The target was a SnoaL-like domain protein from Actinomycetes.

Target sequence: MEDRNSVVEMYFRAWGERDSSLLRGILHPDVDVVGPLGVIRGSDEYVQALGHISSITRKIDVIKRWNDGGDVLTWFDLYHTYGDEGSPVANWVHVENGLINRVRITFDAHAVFGKE

Starting nanobody, numbered sequentially along the chain: QVQLVESGGGSVQAGGSLRLSCAASGNTSSLYFMGWFRQGPGKEREGVASILARRGATYYTDSVKGRFTISQDNAKNTIYLQMNSLKPEDTAMYFCAGMPRLRWLPLKPENYAYWGRGTQVTVSS

Backbone model:
Amino acid sequence: MEDRNSVVEMYFRAWGERDSSLLRGILHPDVDVVGPLGVIRGSDEYVQALGHISSITRKIDVIKRWNDGGDVLTWFDLYHTYGDEGSPVANWVHVENGLINRVRITFDAHAVFGKE
Amino acid sequence: QVQLVESGGGSVQAGGSLRLSCAASGNTSSLYFMGWFRQGPGKEREGVASILARRGATYYTDSVKGRFTISQDNAKNTIYLQMNSLKPEDTAMYFCAGMPRLRWLPLKPENYAYWGRGTQVTVSS
Repeated sequence: MEDRNSVVEMYFRAWGERDSSLLRGILHPDVDVVGPLGVIRGSDEYVQALGHISSITRKIDVIKRWNDGGDVLTWFDLYHTYGDEGSPVANWVHVENGLINRVRITFDAHAVFGKE
Repeated sequence: QVQLVESGGGSVQAGGSLRLSCAASGNTSSLYFMGWFRQGPGKEREGVASILARRGATYYTDSVKGRFTISQDNAKNTIYLQMNSLKPEDTAMYFCAGMPRLRWLPLKPENYAYWGRGTQVTVSS
């Protein structure tokens, strides 16, 4: 059984259920996160950051997942509480020794958070 | 480019209420968040509450949840902080701030580029 898929499933479950304890348990303490909202270093900050995103997440609709070695890419539609349309997100994590140590995320931040 | 002016500070007994206002002018359409921060005696500046402009999502530090409410009036480019059940530990200089570049953590002072001069809130026991 591939531990990487279980860890990634727990990651998205923690996001959807707003379970910060579960999330902290699968993150490496020095996890490195990069995306359109900037850089986060460390599990304490990322738990806070994802907590804020979880608070505006209505639904996560996973479309497809790929894996190669320790890397897992998840393509999903993110529905946040402000609107009806889903926004496509690509989320790339690296799993090592049962812990996520790297997250790379891409999406259109203006489409998700709005602008002028 | 953005000016922020706070008002509404003052002295109040513990258990009392105050309402702070922050009027924004200039290129205010560039802001993703506006927020309230505070700095107490001998302490670092900390986030209190922030609001996602245009969409109204709100975020609060734990110590003020249920007591403080951030709100906005987009027609006046103004945000407010309603502060109820005030405690002596809420005594601080309160600052309005604006975030022109969207960042992960809406209560982190380092993510804000525009700052007001602050308004003093003093809560006596």

Every structure and every effect on binding described here was predicted by computation, not measured.

The first trial made the replacements Y59Q and W104Y in the starting nanobody. Y59, in CDR2, lay against target H52. W104, in CDR3, contacted target L37, G38, I40, A49, I53 and I105 and hydrogen-bonded to the backbone of L37 and G38. The variant was predicted to bind worse, and the starting design remained the parent. No reliable binding mode emerged. Tyrosine may have filled the largely hydrophobic site less well than tryptophan, although Y59Q could also have contributed.

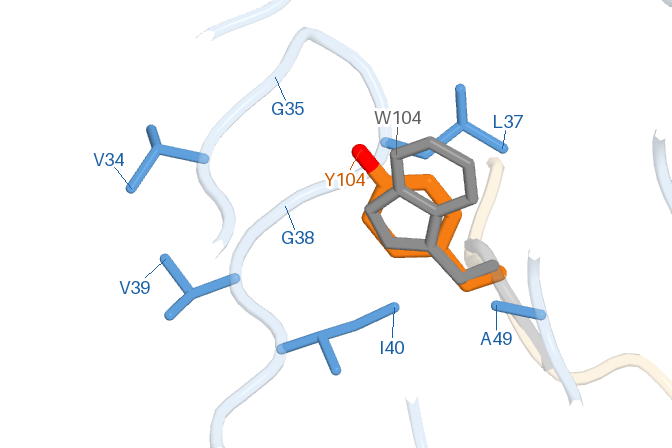
W104Y near target L37, G38, I40 and A49, with the old side chain in gray, the new one in orange and target residues in blue. In every panel, a dashed line is a polar contact in that particular model; some don't hold up in repeat predictions, and the text doesn't count them.

The second trial combined R54I with W104E. R54, in CDR2, rested against target E116, while W104 occupied the site around target L37, I40 and I53. Predicted binding was worse, and the pair was dropped. The model could not place this variant with confidence. Burying a carboxylate among aliphatic side chains is costly, which made W104E a plausible cause, but its effect was not separated from that of R54I.

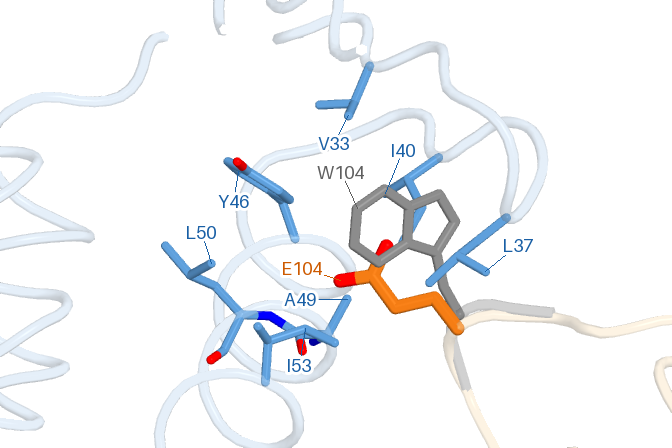
W104E, laid onto the earlier design's pose, among target V33, L37, I40, Y46 and I53.

In the third trial, W104N was paired with L105F. Next to the tryptophan's site, L105 touched target I40 and the helical residues E45, Q48 and A49. This variant was also predicted to bind worse than the parent. Its position on the target was uncertain. A small, polar asparagine probably left much of the tryptophan's space empty, though the bulkier residue at 105 may have played a part.

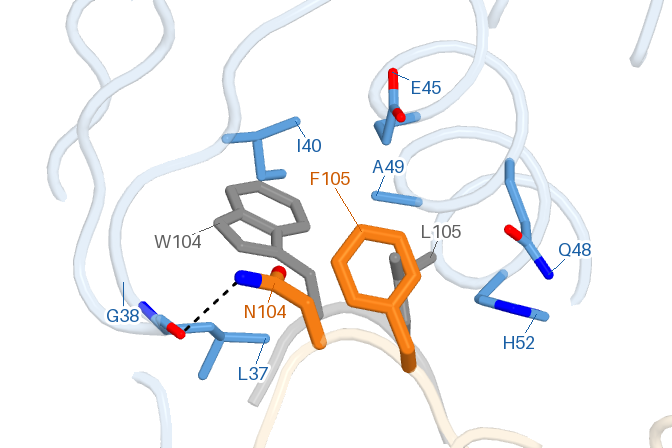
W104N and L105F near target L37, I40, E45, Q48 and A49.

The fourth trial introduced R55S in CDR2 and K108M in CDR3. R55 leaned on target Y82, and K108 formed a salt bridge with target E45. The variant was predicted to bind about as well as the parent, which was retained. S55 still touched Y82, whereas M108 had no persistent contact and L105 lost E45. Meanwhile, binder L52 reached target F113, and R54 gained target Y82 and a hydrogen bond to the A111 backbone. Either the salt bridge mattered little or these gains offset its loss.

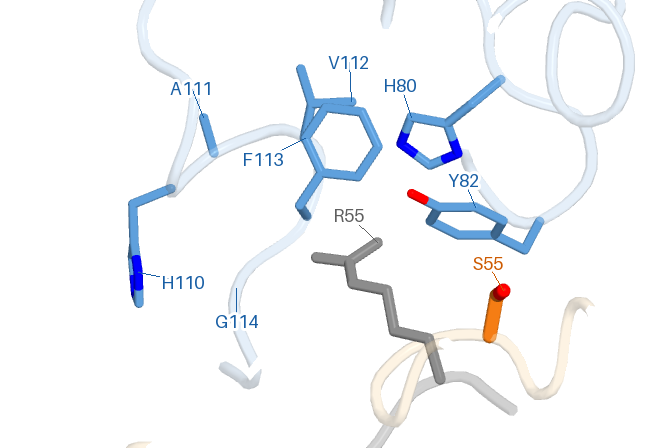
R55S near target H80, Y82, A111 and V112.

The fifth trial tested W104M alone, replacing the indole that lay among target L37, I40, A49, I53 and I105. The result was worse predicted binding, and W104 stayed. No dependable complex was obtained. Hydrophobicity alone thus seemed insufficient. Together with the tyrosine, glutamate and asparagine variants, this suggested that the site needed the size and flat, rigid shape of tryptophan.

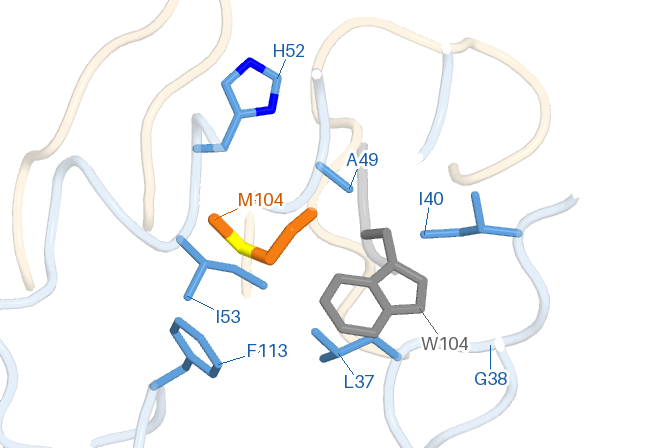
W104M near target L37, G38, I40, A49 and I53.

The sixth trial made the single replacement L102P in CDR3, where the leucine contacted target L37 and F113. The variant was predicted to bind far better and became the parent. P102 kept both partners, and binder L52 gained target F113. So small a change in contacts hardly explained the size of the effect. Proline restricts the backbone, so it may have held CDR3 in a favorable shape while still offering a nonpolar surface.

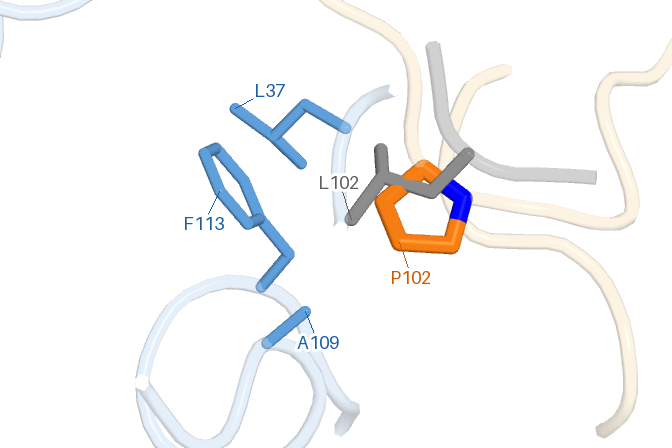
L102P beside target L37, A109 and F113.

The seventh trial combined R54S with P102L. In the new parent, R54 lay against target K115, and P102 against target L37 and F113. Binding was predicted to be far worse, so neither replacement was kept. S54 retained K115 and hydrogen-bonded to the target F113 backbone, and L102 touched the same residues as the proline, but binder T28 lost a backbone hydrogen bond to K115. Undoing the preceding replacement probably accounted for much of the decline, with the share of R54S unresolved.

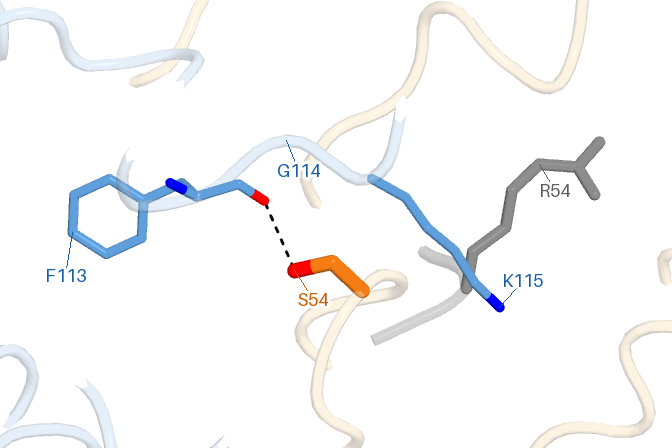
R54S near target F113, G114 and K115.

The eighth trial examined L31Y in CDR1, where the leucine only grazed target K115. The variant was predicted to bind worse and was set aside. Y31 was equally peripheral, and elsewhere binder K108 gained a salt bridge with target E45. These contacts did not account for the result.

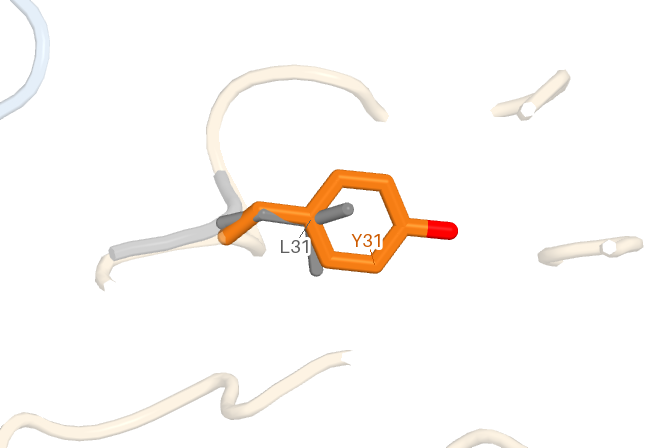
L31Y, with no target residue near enough to be drawn.

In the ninth trial, Y59R accompanied P102S. Y59 rested on target H52 and hydrogen-bonded to its backbone, while P102 met target L37 and F113. The pair was predicted to bind far worse than the parent. The model gave no trustworthy arrangement of the two chains. Serine lacks both the backbone restraint and the nonpolar ring of proline, and arginine may have suited the histidine less well than an aromatic ring did. Either could have been responsible.

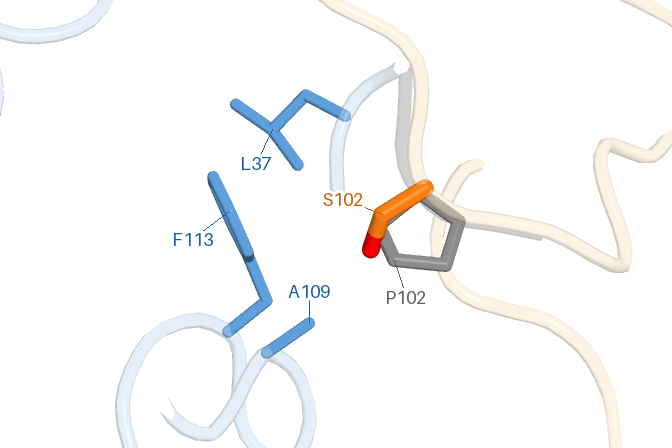
P102S near target L37, A109 and F113.

The tenth trial paired Y59G with P102S, again altering the residues that faced target H52 and the L37 and F113 patch. Predicted binding was far worse, and the parent was unchanged. Here too, the complex was poorly defined. The shared serine pointed to position 102, but both variants also lacked the aromatic ring at 59, so the causes remained entangled.

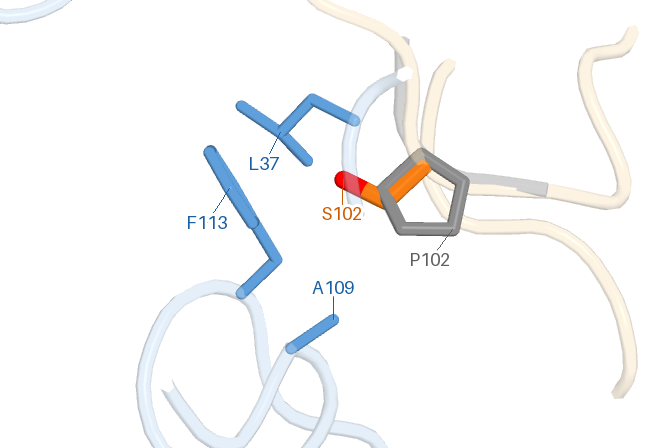
P102S shown with target L37, A109 and F113.

The eleventh trial made Y32H in CDR1. Y32 hydrogen-bonded to target H110 and lay against F113 and G114. This replacement was predicted to bind far worse and was rejected. H32 kept only F113, and binder T28 lost its backbone hydrogen bond to target K115, although K108 gained the salt bridge with target E45. The shorter histidine probably could not reach H110 while covering the neighboring residues as tyrosine had.

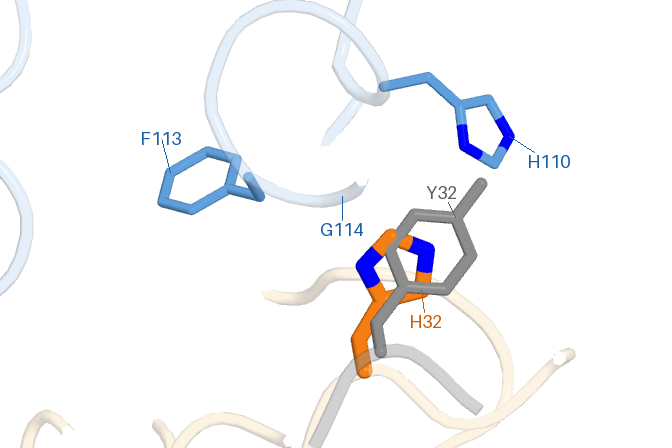
Y32H near target H110, F113 and G114.

The twelfth trial tested L52W in CDR2, where the leucine touched target Y82 and F113. Relative to the parent, the variant was predicted to bind worse. W52 kept both contacts and added target I56 and a hydrogen bond to the F113 backbone. Binder A57 also reached target Y82, but Y59 lost its hydrogen bond to target H52. The large ring may have shifted CDR2 at a cost that outweighed the added contacts.

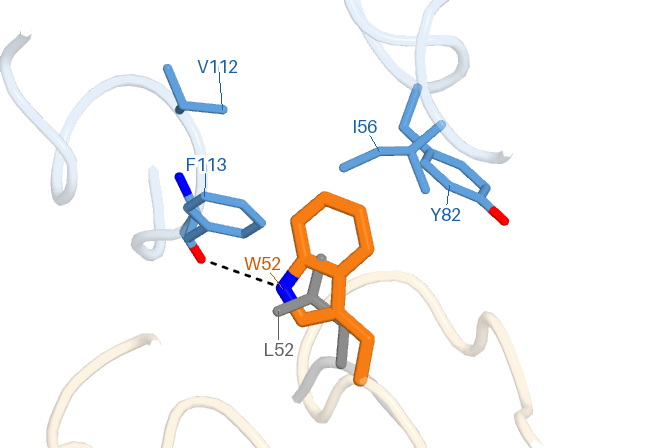
L52W among target I56, Y82, V112 and F113.

The thirteenth trial combined L52I with R54A. L52 contacted target Y82 and F113, and R54 contacted target K115. The variant was predicted to bind better, and both replacements entered the parent. I52 touched only F113, while A54 lay against target G114 and K115. Binder R55 gained hydrogen bonds to the backbone of target A111 and V112, although T28 lost its bond to K115. A compact CDR2 may have settled closer to the target's C-terminal segment, and removing a positive charge beside K115 may have helped, but neither replacement was tested alone.

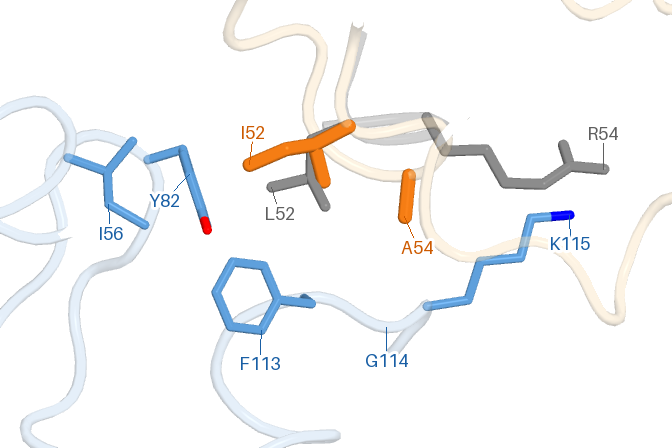
R54A and L52I near target Y82, F113, G114 and K115.

The fourteenth trial introduced F33W in CDR1 and L105F in CDR3. F33 touched target F113, and L105 lay along target E45, Q48 and A49. The variant was predicted to bind worse and was not carried forward. W33 kept F113, F105 added target I40 and H52, and binder I52 gained target Y82. The extra contacts did not explain the decline, though one or both larger rings may have crowded the interface.

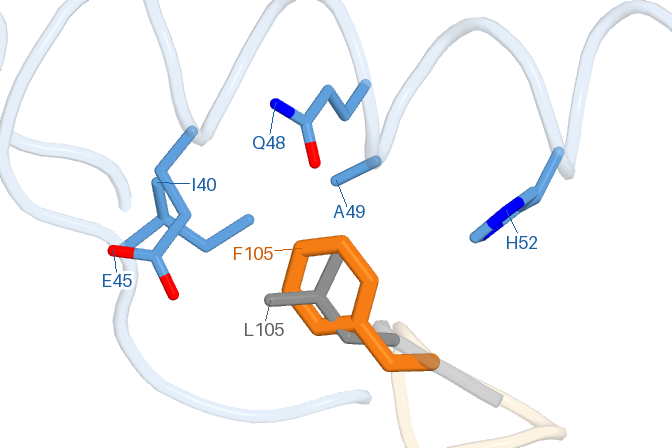
L105F near target I40, E45, Q48, A49 and H52.

In the fifteenth trial, R55Q was paired with R103H. R55 now leaned on target Y82, hydrogen-bonded to the backbone of A111, V112 and G114, and formed a salt bridge with E116. R103, in CDR3, only brushed target P36 and L37. Far worse binding was predicted, and the parent stood. Q55 retained only Y82, and H103 lightly touched target residues L37 through I40. W104 lost its hydrogen bond to target G38 and gained a backbone one to target H52. Loss of the R55 network was a likely cause, and the earlier tolerance of R55S had come before that network formed. R103H may also have disturbed W104.

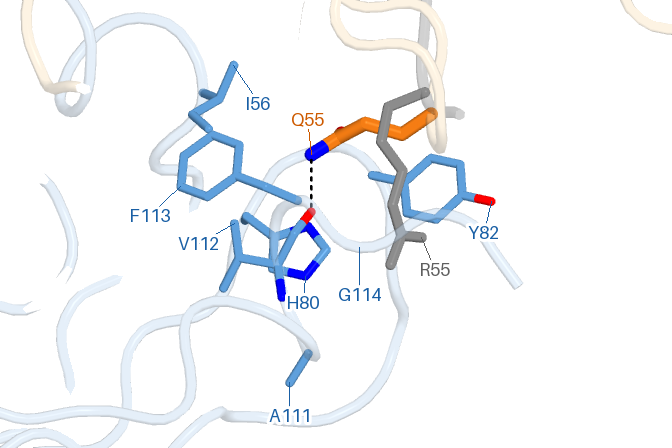
R55Q near target Y82, A111, V112, F113 and G114.

The sixteenth trial made P102L alone, at the contact with target L37 and F113. The variant was predicted to bind far worse, so the proline was kept. L102 had the same partners, but binder R55 lost its hydrogen bond to target G114 and its salt bridge with E116. This isolated reversal supported the inference that proline acted through loop shape, with consequences extending to CDR2.

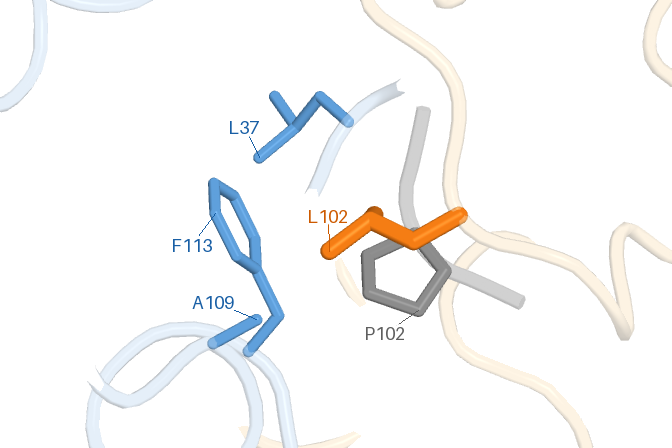
P102L beside target L37, A109 and F113.

The seventeenth trial tested I52R, where the isoleucine rested on target F113. Predicted binding was far worse than for the parent. No convincing bound structure was found. A long, charged side chain was probably ill suited to the nonpolar surroundings, consistent with the preference for leucine over bulky tryptophan here.

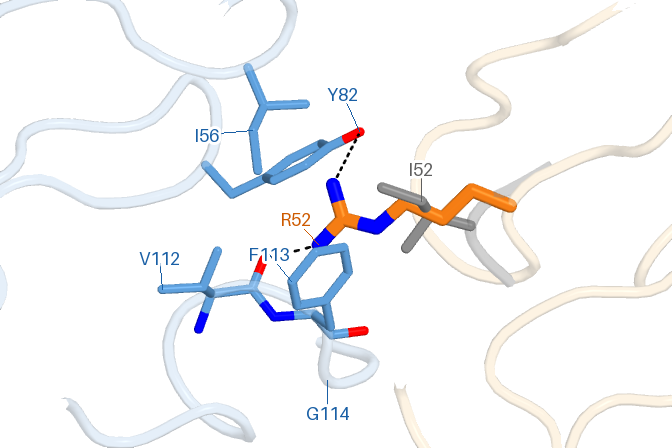
I52R near target I56, Y82, V112 and F113.

The eighteenth trial combined T58P with Y59W in CDR2. T58 had no lasting contact with the target, while Y59 lay on target H52 and hydrogen-bonded to its backbone. The variant was predicted to bind better, and both replacements were adopted. P58 likewise made no stable contact. W59 gave up the hydrogen bond but spread across target G51, H52 and S55, and binder F33 gained H52. The broader ring may have covered this helix more fully, and proline may have stiffened the loop, but their contributions were not separated.

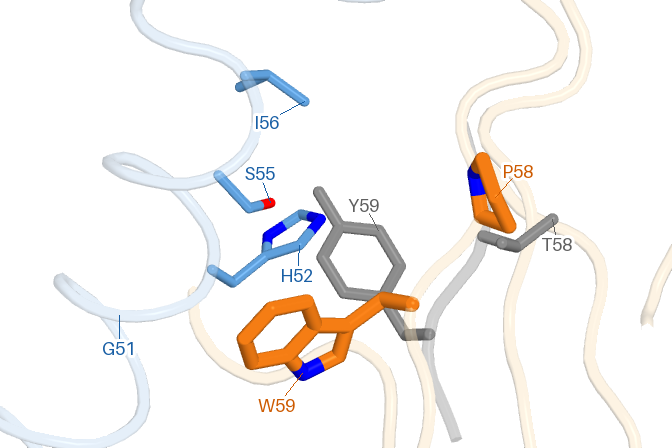
Y59W and T58P near target G51, H52, S55 and I56.

This last variant was the best design overall. It carried L52I, R54A, T58P, Y59W and L102P, had a confidently modelled interface and was predicted to bind far better than the starting nanobody.

Final sequence: QVQLVESGGGSVQAGGSLRLSCAASGNTSSLYFMGWFRQGPGKEREGVASIIAARGAPWYTDSVKGRFTISQDNAKNTIYLQMNSLKPEDTAMYFCAGMPRPRWLPLKPENYAYWGRGTQVTVSS

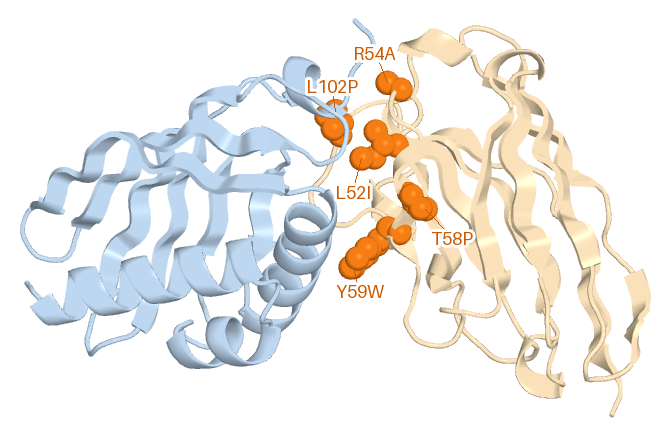
The final complex, with the target in pale blue, the binder in pale orange and side chains that differ from the start as orange spheres.

The predictions favored a binder anchored by CDR3, with tryptophan at 104 filling the hydrophobic site formed by target V33, L37, I40, A49, I53 and I105 and hydrogen-bonding to the backbone of L37 and G38. Proline at 102, against target L37 and F113, gave the clearest predicted gain from a single replacement. Around target F113, the preferred binder residues were tyrosine at 32, which reached target H110, and a medium-sized aliphatic residue at 52.

Evidence from paired replacements was less certain. It favored alanine at 54, arginine at 55 to engage the target's C-terminal backbone and E116, and a broad aromatic ring at 59 over target H52, alongside proline at 58. Binder F33 and L105 fared better unchanged than enlarged together, and the salt bridge from K108 to target E45 appeared dispensable.

The predictions argued against smaller side chains at 104, loss of the proline at 102, histidine at 32, tyrosine at 31, and bulk or positive charge at 52. Added contacts alone did not ensure better predicted binding, which seemed to depend more on side chains that fitted their sites and on loops held in a suitable shape.